Side-chain replacements in a minibinder for a Thioalkalivibrio protein

The target is an Lcl C-terminal domain-containing protein from Thioalkalivibrio.

Target sequence: MKRLIAGVALLLAAPLMASADPGDSRYEPIAEGAVIHDHQTGLQWMRCSLGQSWTGQSCSGRADRFTWDQARDLNTEFAGKDGWRLPTMDELQTLVEYRMFNPAIDPTAFPETPPSNFWSSSEAAYDAYYAWSVHFANGFSNWRHKRQRFEARLVRDPE

Starting binder sequence: EEEEEEEEESAYGMSKEEFEEIAKIIFKELGDRTPEIRKETNRKVRKSKRPFTNEEILIIFLKLWEKFKQ

Backbone model:
């Protein structure tokens, strides 16, 4: 009897319910909606592509574009938080939603995401002039010459 | 065997431009309906030792799509 009651209470308030937000609550808006906490990875993301502005409901304006060196050196405070940086390729890849197309990303969590290339901080293993990017039209990654100008979405560890 | 046709387009009787255009049409038709194939295409691209052109990525996608269709 106590284990059944504790099991029900644990199920209703359990970490599984808090951490098992499968798809529906993976992305939690925080900081008045300007930051997305991703419960699947524990990472926090700027909701808008860098250069856009969070309006309280959507991302407005044109996203900025950067060479890889510029994007790698991005270091800013945002929404009262610091530690914002260019994501690794593995981190950036976690945002790809293959069930979506053009853009291949959750449009509720990340509205107005340009369907274009975004830089990662990961360099190409076989050619130092290249770094990895993700194209959010289709979710494909590829390595691109570091002199090209692409968008960026910054990430932080919450701790 | 001198099948070293560096001109891959000659193998299917089409120019490179014609092949690319057909691949674009097929990719556009199937792109949003093939999440698992796009995921597997990306896995192959992630293992690459050189960057792929858009045409090469579409060819990988089409070959996977044909395999899974069967």

All structures and binding changes described here are computer predictions, not laboratory measurements.

In silico, K16Q should raise affinity for the target. Lys16, in the binder's first helix, makes no steady contact, whereas Gln16 rests against the target's His135 and hydrogen-bonds to it. The binder's Phe19, Glu20 and Lys24 also gain contacts, though Arg38, Asn42 and Val45 each give one up. A neutral amide may suit this spot, near the target's Arg144, better than a positive charge. This variant becomes the template on which the next is built.

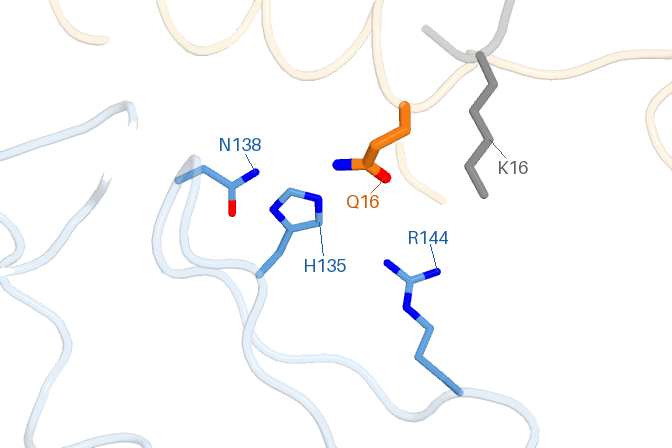
K16Q beside the target's His135, Asn138 and Arg144, with the old side chain gray, the new one orange and target residues blue. In every panel, a dashed line is a polar contact in that particular model; the description keeps to bonds found in a majority of the models.

Binding is next examined for the R38M variant, and the predicted result is a loss relative to the template. Arg38, in the binder's second helix, hydrogen-bonds to the backbone of the target's Tyr98, Met100 and Asn138. Methionine still lies against the target's Tyr98 and Phe140 and adds Gly139, but it has no side-chain donor for those bonds. The binder shifts, and its Gln16 leaves the target's His135. Nonpolar contact seems a poor substitute for the arginine's bonds.

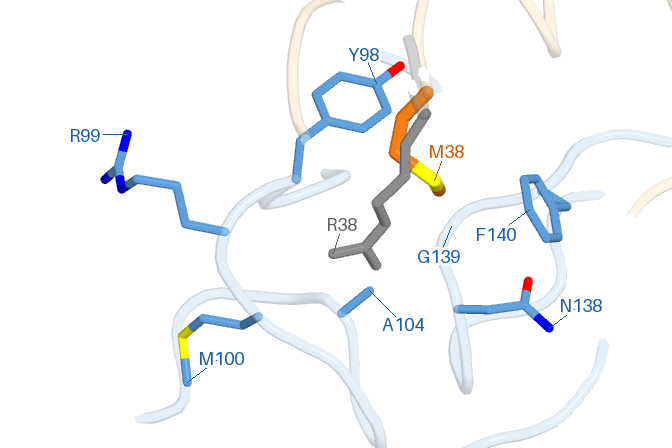
R38M among the target's Tyr98, Met100, Asn138 and Phe140.

The thing to know about Q16M with R38M is that the pair is predicted to weaken the interaction. The binder's Met16 trades the hydrogen bond to the target's His135 for contact with its Ala137, and Met38 again lacks the backbone bonds. The binder moves, and its Glu20 and Asn54 find hydrogen bonds to the target's Asn102 and Arg144, evidently without making up the difference. Since R38M is unfavorable alone, the share of Q16M is unknown.

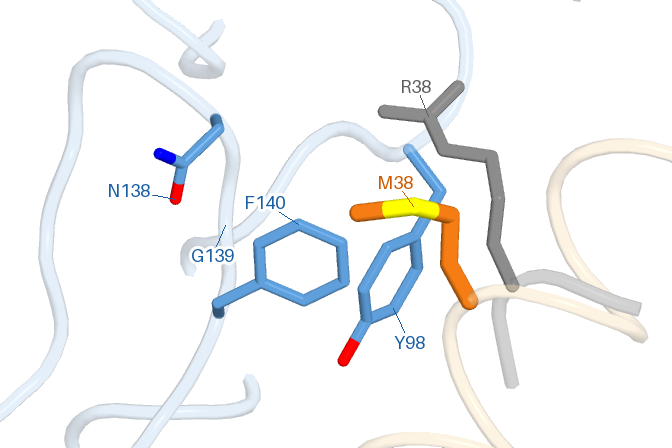
R38M in the Q16M, R38M variant, with the target's Tyr98, Asn138, Gly139 and Phe140.

Under N42D, the modelled interface becomes weaker. Asn42, in the binder's second helix, hydrogen-bonds to the target's Tyr98, the backbone of Gly139, and both the side chain and backbone of Ser141. Aspartate keeps the Ser141 bonds and adds one to the target's Gln93, but loses Tyr98 and Gly139. An amide can both donate and accept hydrogen bonds, while a carboxylate only accepts, which may be why a similar shape is not enough.

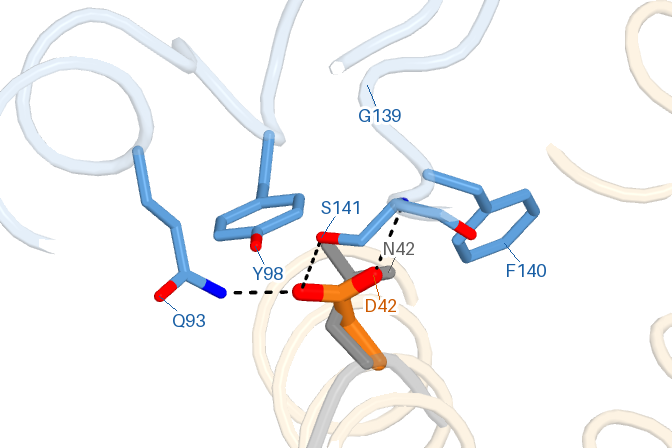
N42D with the target's Gln93, Tyr98, Gly139 and Ser141.

Should the binder carry R38K and N42E, its predicted affinity will fall sharply. Lysine keeps the bonds to the target's backbone at Met100 and Asn138 but misses the one at Tyr98. Glutamate holds the target's Ser141 and touches Gln93, but loses Tyr98, Gly139 and Phe140. Two hydrogen-bond networks are thinned at once, and the loss cannot be divided between them.

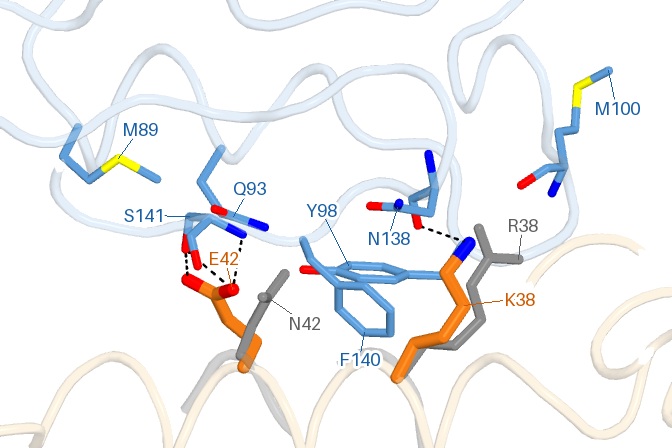
R38K and N42E with the target's Gln93, Tyr98, Met100, Asn138 and Ser141.

In silico, R38W with R50F should lower affinity greatly. In the template, the binder's Arg38 ties down the target's backbone, while Arg50, in the loop after the second helix, leans on the target's Trp143 and bonds to it through its own backbone. With both arginines turned aromatic, the binder cannot be placed reliably, so there are no new contacts to interpret and neither replacement can be singled out.

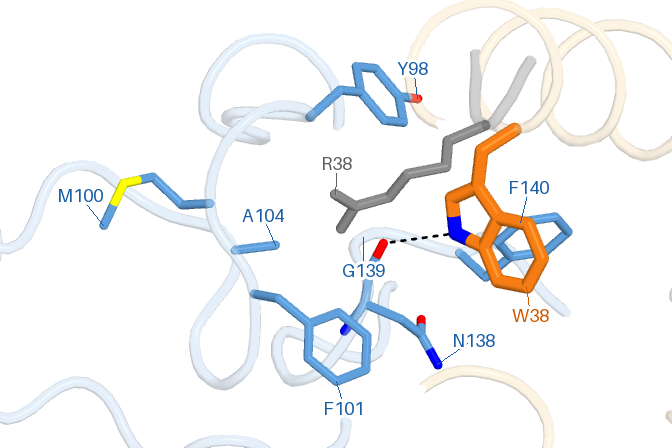
R38W with the target's Tyr98, Met100, Asn138 and Phe140.

For the N42Q variant, the computed result is a large loss of binding relative to the template. Glutamine keeps the amide but carries it one carbon farther out. It still bonds to the target's Ser141 and now touches Gln93, yet it loses Tyr98, Gly139 and Phe140, as glutamate does. The binder's Arg50 also loses its backbone bond to the target's Trp143. Taken with N42D, this suggests that the site needs asparagine's length as well as its chemistry.

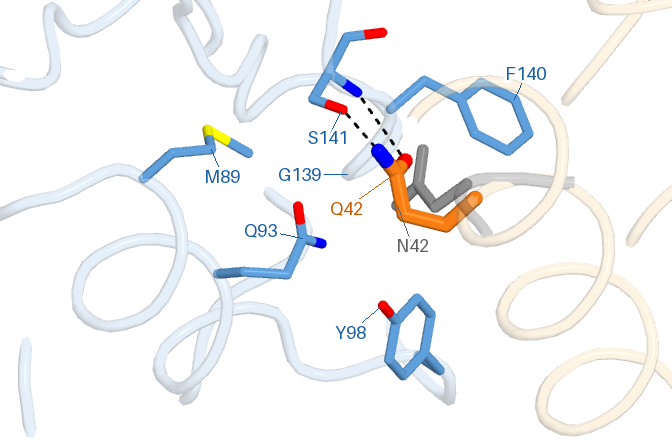
N42Q with the target's Gln93, Tyr98, Gly139 and Ser141.

The thing to know about P51Y is that it is expected to weaken the interaction severely. The binder's Pro51 nestles against the target's Tyr130 and Trp143. Tyrosine keeps Trp143 but exchanges Tyr130 for Asn142, and the binder's Ser48 hydrogen bond and Arg50 side-chain contact with Trp143 both disappear. Proline's compact ring, which restricts the backbone, probably fits this loop to the target as a large aromatic cannot.

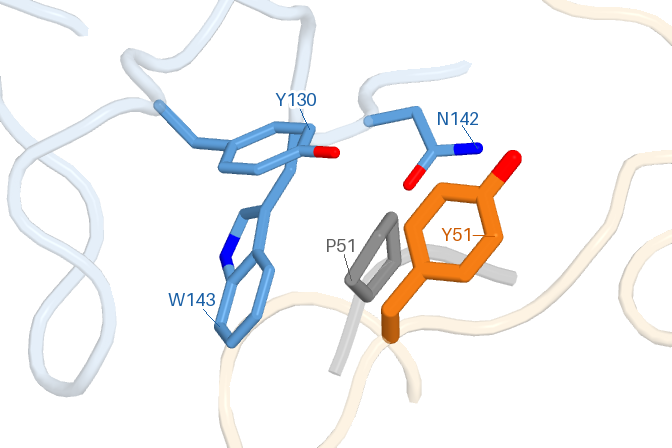
P51Y with the target's Tyr130, Asn142 and Trp143.

Under F27N and I57Y, the predicted interface becomes much weaker. Phe27, in the binder's first helix, covers the target's Phe101, Asn138 and Phe140, while the small, polar asparagine reaches only Phe101. In the binder's third helix, Tyr57 keeps isoleucine's contact with the target's Phe140 and adds a bond to the Ser141 backbone. Lost hydrophobic cover is a plausible cause, but crowding by the tyrosine could also contribute.

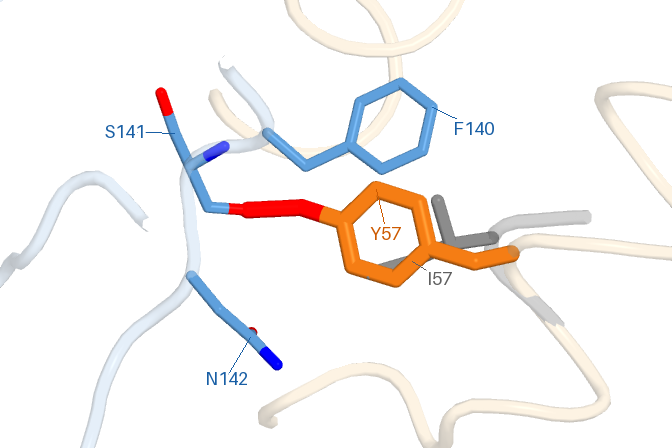
I57Y with the target's Phe140, Ser141 and Asn142.

Should the binder carry A23L and K39R, its predicted affinity will rise. Ala23, in the binder's first helix, has no steady contact, but leucine extends to the target's Phe101, Asn138 and Phe140, while the binder's Phe27 gives up Asn138. In the second helix, Arg39 lies against the target's Tyr98 just as lysine does. The contacts point to leucine filling space beside two aromatic rings, although neither replacement is tested alone. Both are carried into the new template, alongside Gln16.

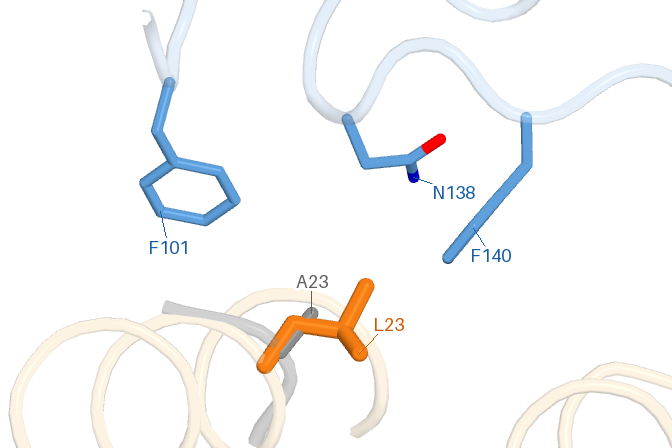
A23L with the target's Phe101, Asn138 and Phe140.

In silico, E4D with E7Q should not appreciably alter affinity. Both positions lie in the binder's acidic N-terminal tail, and neither holds a contact with the target before or after. Shortening one side chain and neutralizing the other apparently matters little there, and the template stays as it is.

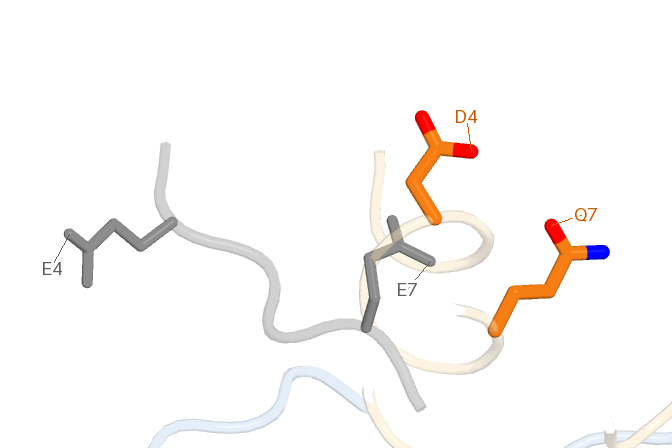
E4D and E7Q, with no target residue near enough to draw.

Binding is examined for Q16R with E20N, and the prediction is a loss against the template. The binder's Arg16 still touches the target's His135 but forms no hydrogen bond, and it brings a positive charge close to the target's Arg144. The binder's Asn20 keeps glutamate's bond to the target's Asn138 but no longer rests against that residue or Ala137. Repulsion would fit the earlier gain on removing Lys16, though either replacement could be responsible.

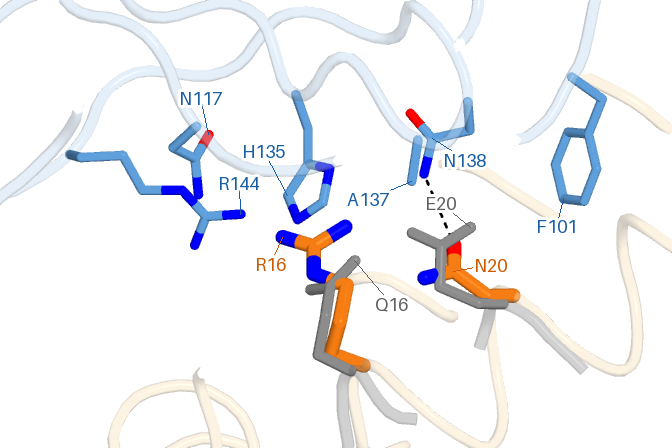
Q16R and E20N with the target's His135, Ala137, Asn138 and Arg144.

The thing to know about R38M with R39K is that, as modelled, it weakens the interaction. The binder's restored Lys39 keeps its contact with the target's Tyr98, while Met38 once more forfeits the backbone bonds. A new contact between the binder's Phe61 and the target's Phe140 does not compensate. The earlier result for R38M alone makes methionine the likelier cause.

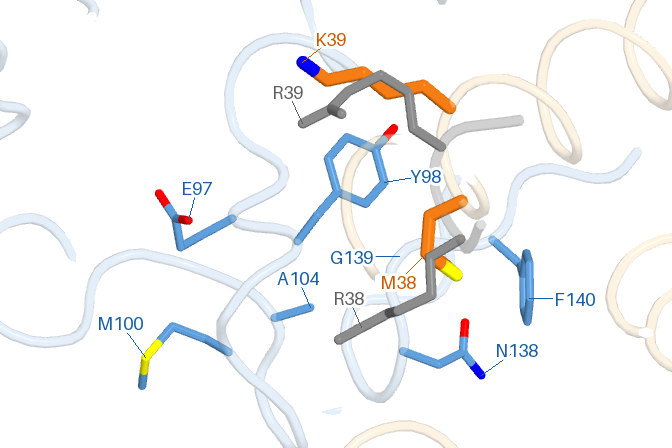
R38M and R39K with the target's Tyr98, Met100, Asn138 and Phe140.

Under R38L and K49R, the interface is expected to become weaker. Leucine, like methionine, touches the target's Tyr98, Gly139 and Phe140 without bonding to the backbone, and the binder's Asn42 and Arg46 lose their hydrogen bonds to the target's Tyr98 and Gln93. In the binder's loop, Arg49 simply inherits lysine's contact with the target's Tyr126. The pattern again suggests that Arg38 is the costly loss, without isolating it.

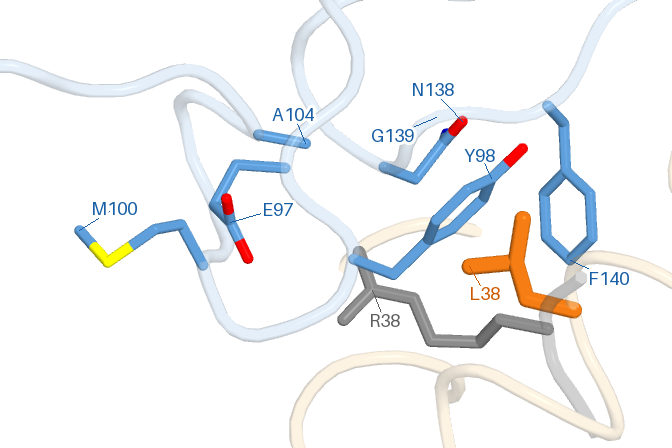
R38L with the target's Tyr98, Met100, Asn138, Gly139 and Phe140.

Should the binder carry P51F, its computed affinity will fall. Like tyrosine, phenylalanine meets the target's Asn142 and Trp143 but leaves Tyr130. Farther away, the binder's Gln16 loses its bond to the target's His135, and Leu23 parts from the target's Phe101. The drop is milder than with tyrosine, though the templates differ. Since this ring has no hydroxyl, bulk or the loss of proline's rigidity looks like the shared problem.

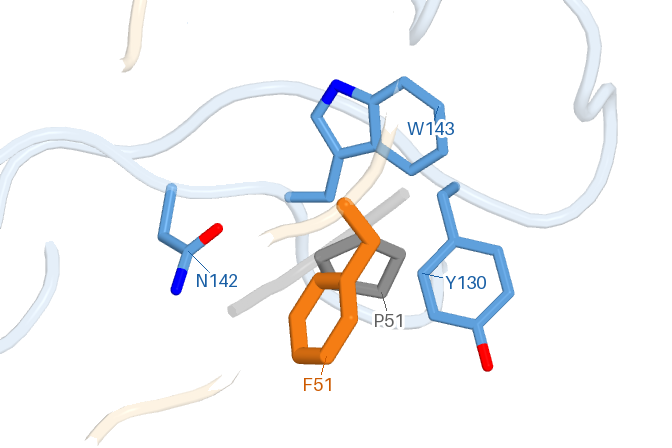
P51F with the target's Tyr130, Asn142 and Trp143.

In silico, E20W should lower affinity. The binder's Glu20 lies against the target's Ala137 and Asn138 and hydrogen-bonds to the latter. Tryptophan spreads farther, onto the target's Phe101 and Asn102, but drops that bond. The binder's Gln16 bond to His135 and Leu23 contact with Phe101 go too. The large ring may be gaining surface at its neighbors' expense.

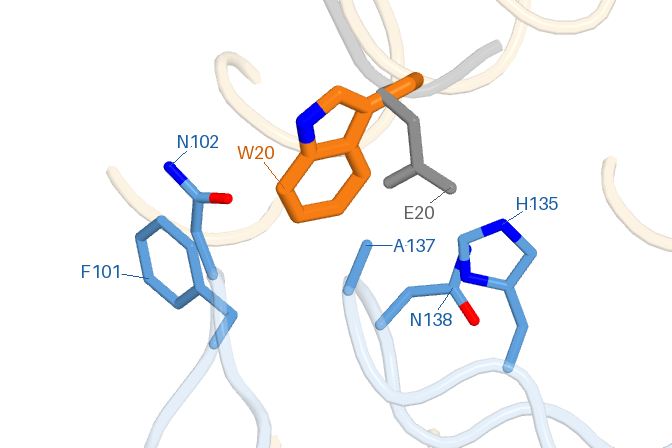
E20W with the target's Phe101, Asn102, Ala137 and Asn138.

For the E5H and E8N variant, predicted binding is about level with the template. In the binder's tail, Glu5 only grazes the target's Arg65, and Glu8 forms a salt bridge with the target's Arg144. Neither new residue holds a contact. An exposed salt bridge from a presumably flexible tail may be worth little, and the template is kept.

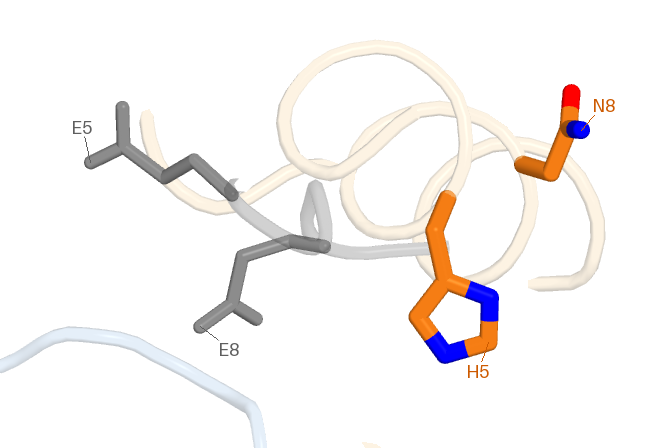
E5H and E8N, with no target residue within drawing range.

The thing to know about E6D with E8D is that it is predicted to leave the interaction essentially alone. The shorter aspartates keep their charge but lose the binder's Glu6 contact with the target's Gln148 and the Glu8 salt bridge to the target's Arg144. The bridge again looks dispensable, and neither replacement is kept.

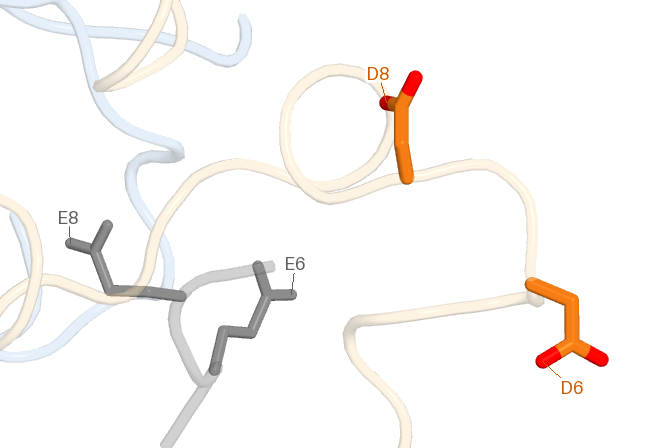
E6D and E8D, with no target residue close enough to show.

Under E6N, the modelled interface becomes neither clearly stronger nor weaker. Asparagine removes a charge from the binder's tail and loses the contact with the target's Gln148, which therefore seems to contribute little. The template is unchanged.

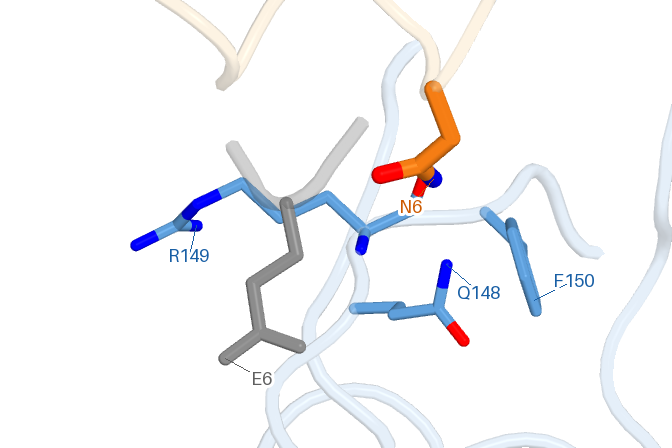
E6N with the target's Gln148, Arg149 and Phe150.

The best design overall carries K16Q, A23L and K39R. It is predicted to bind far better than the starting binder, with a confidently modelled interface.

Final binder sequence: EEEEEEEEESAYGMSQEEFEEILKIIFKELGDRTPEIRRETNRKVRKSKRPFTNEEILIIFLKLWEKFKQ

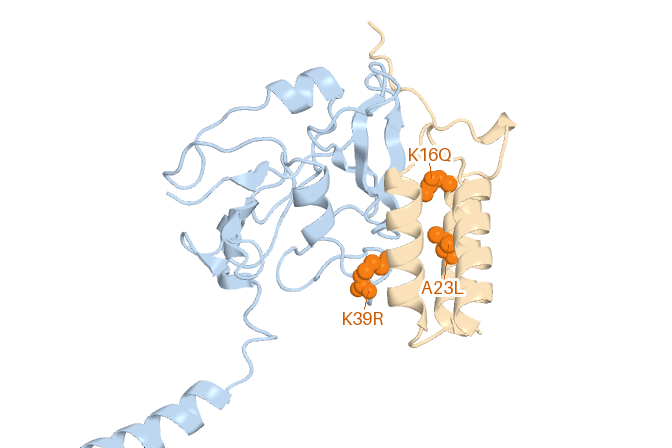
The final complex, with the target pale blue, the binder pale orange and the side chains that differ from the start as orange spheres.

The predictions favor a binder that combines precise hydrogen bonds with well-fitted hydrophobic cover. At binder position 38 they favor arginine, bonding to the target's backbone at Tyr98, Met100 and Asn138. At 42 they favor asparagine, whose short amide links the target's Tyr98, Gly139 and Ser141. Every variant that changes either residue fares worse. The target's Phe101 and Phe140 appear to want nonpolar partners, supplied to both by the binder's Leu23 and Phe27 and to Phe140 by Phe19 and Ile57. The binder's loop is best served by Pro51 against the target's Tyr130 and Trp143, and position 16 by a neutral glutamine that bonds to the target's His135. The binder's Glu20, bonded to the target's Asn138, is worth keeping. Its Arg46 pairs with the target's Asp90, though that position is untested.

The predictions argue against nonpolar side chains at binder position 38, longer or acidic ones at 42, large aromatics at 20 and 51, and probably positive charge at 16. The replacements tried in the acidic tail make little difference, so the expected gains lie where the binder's helices meet the target.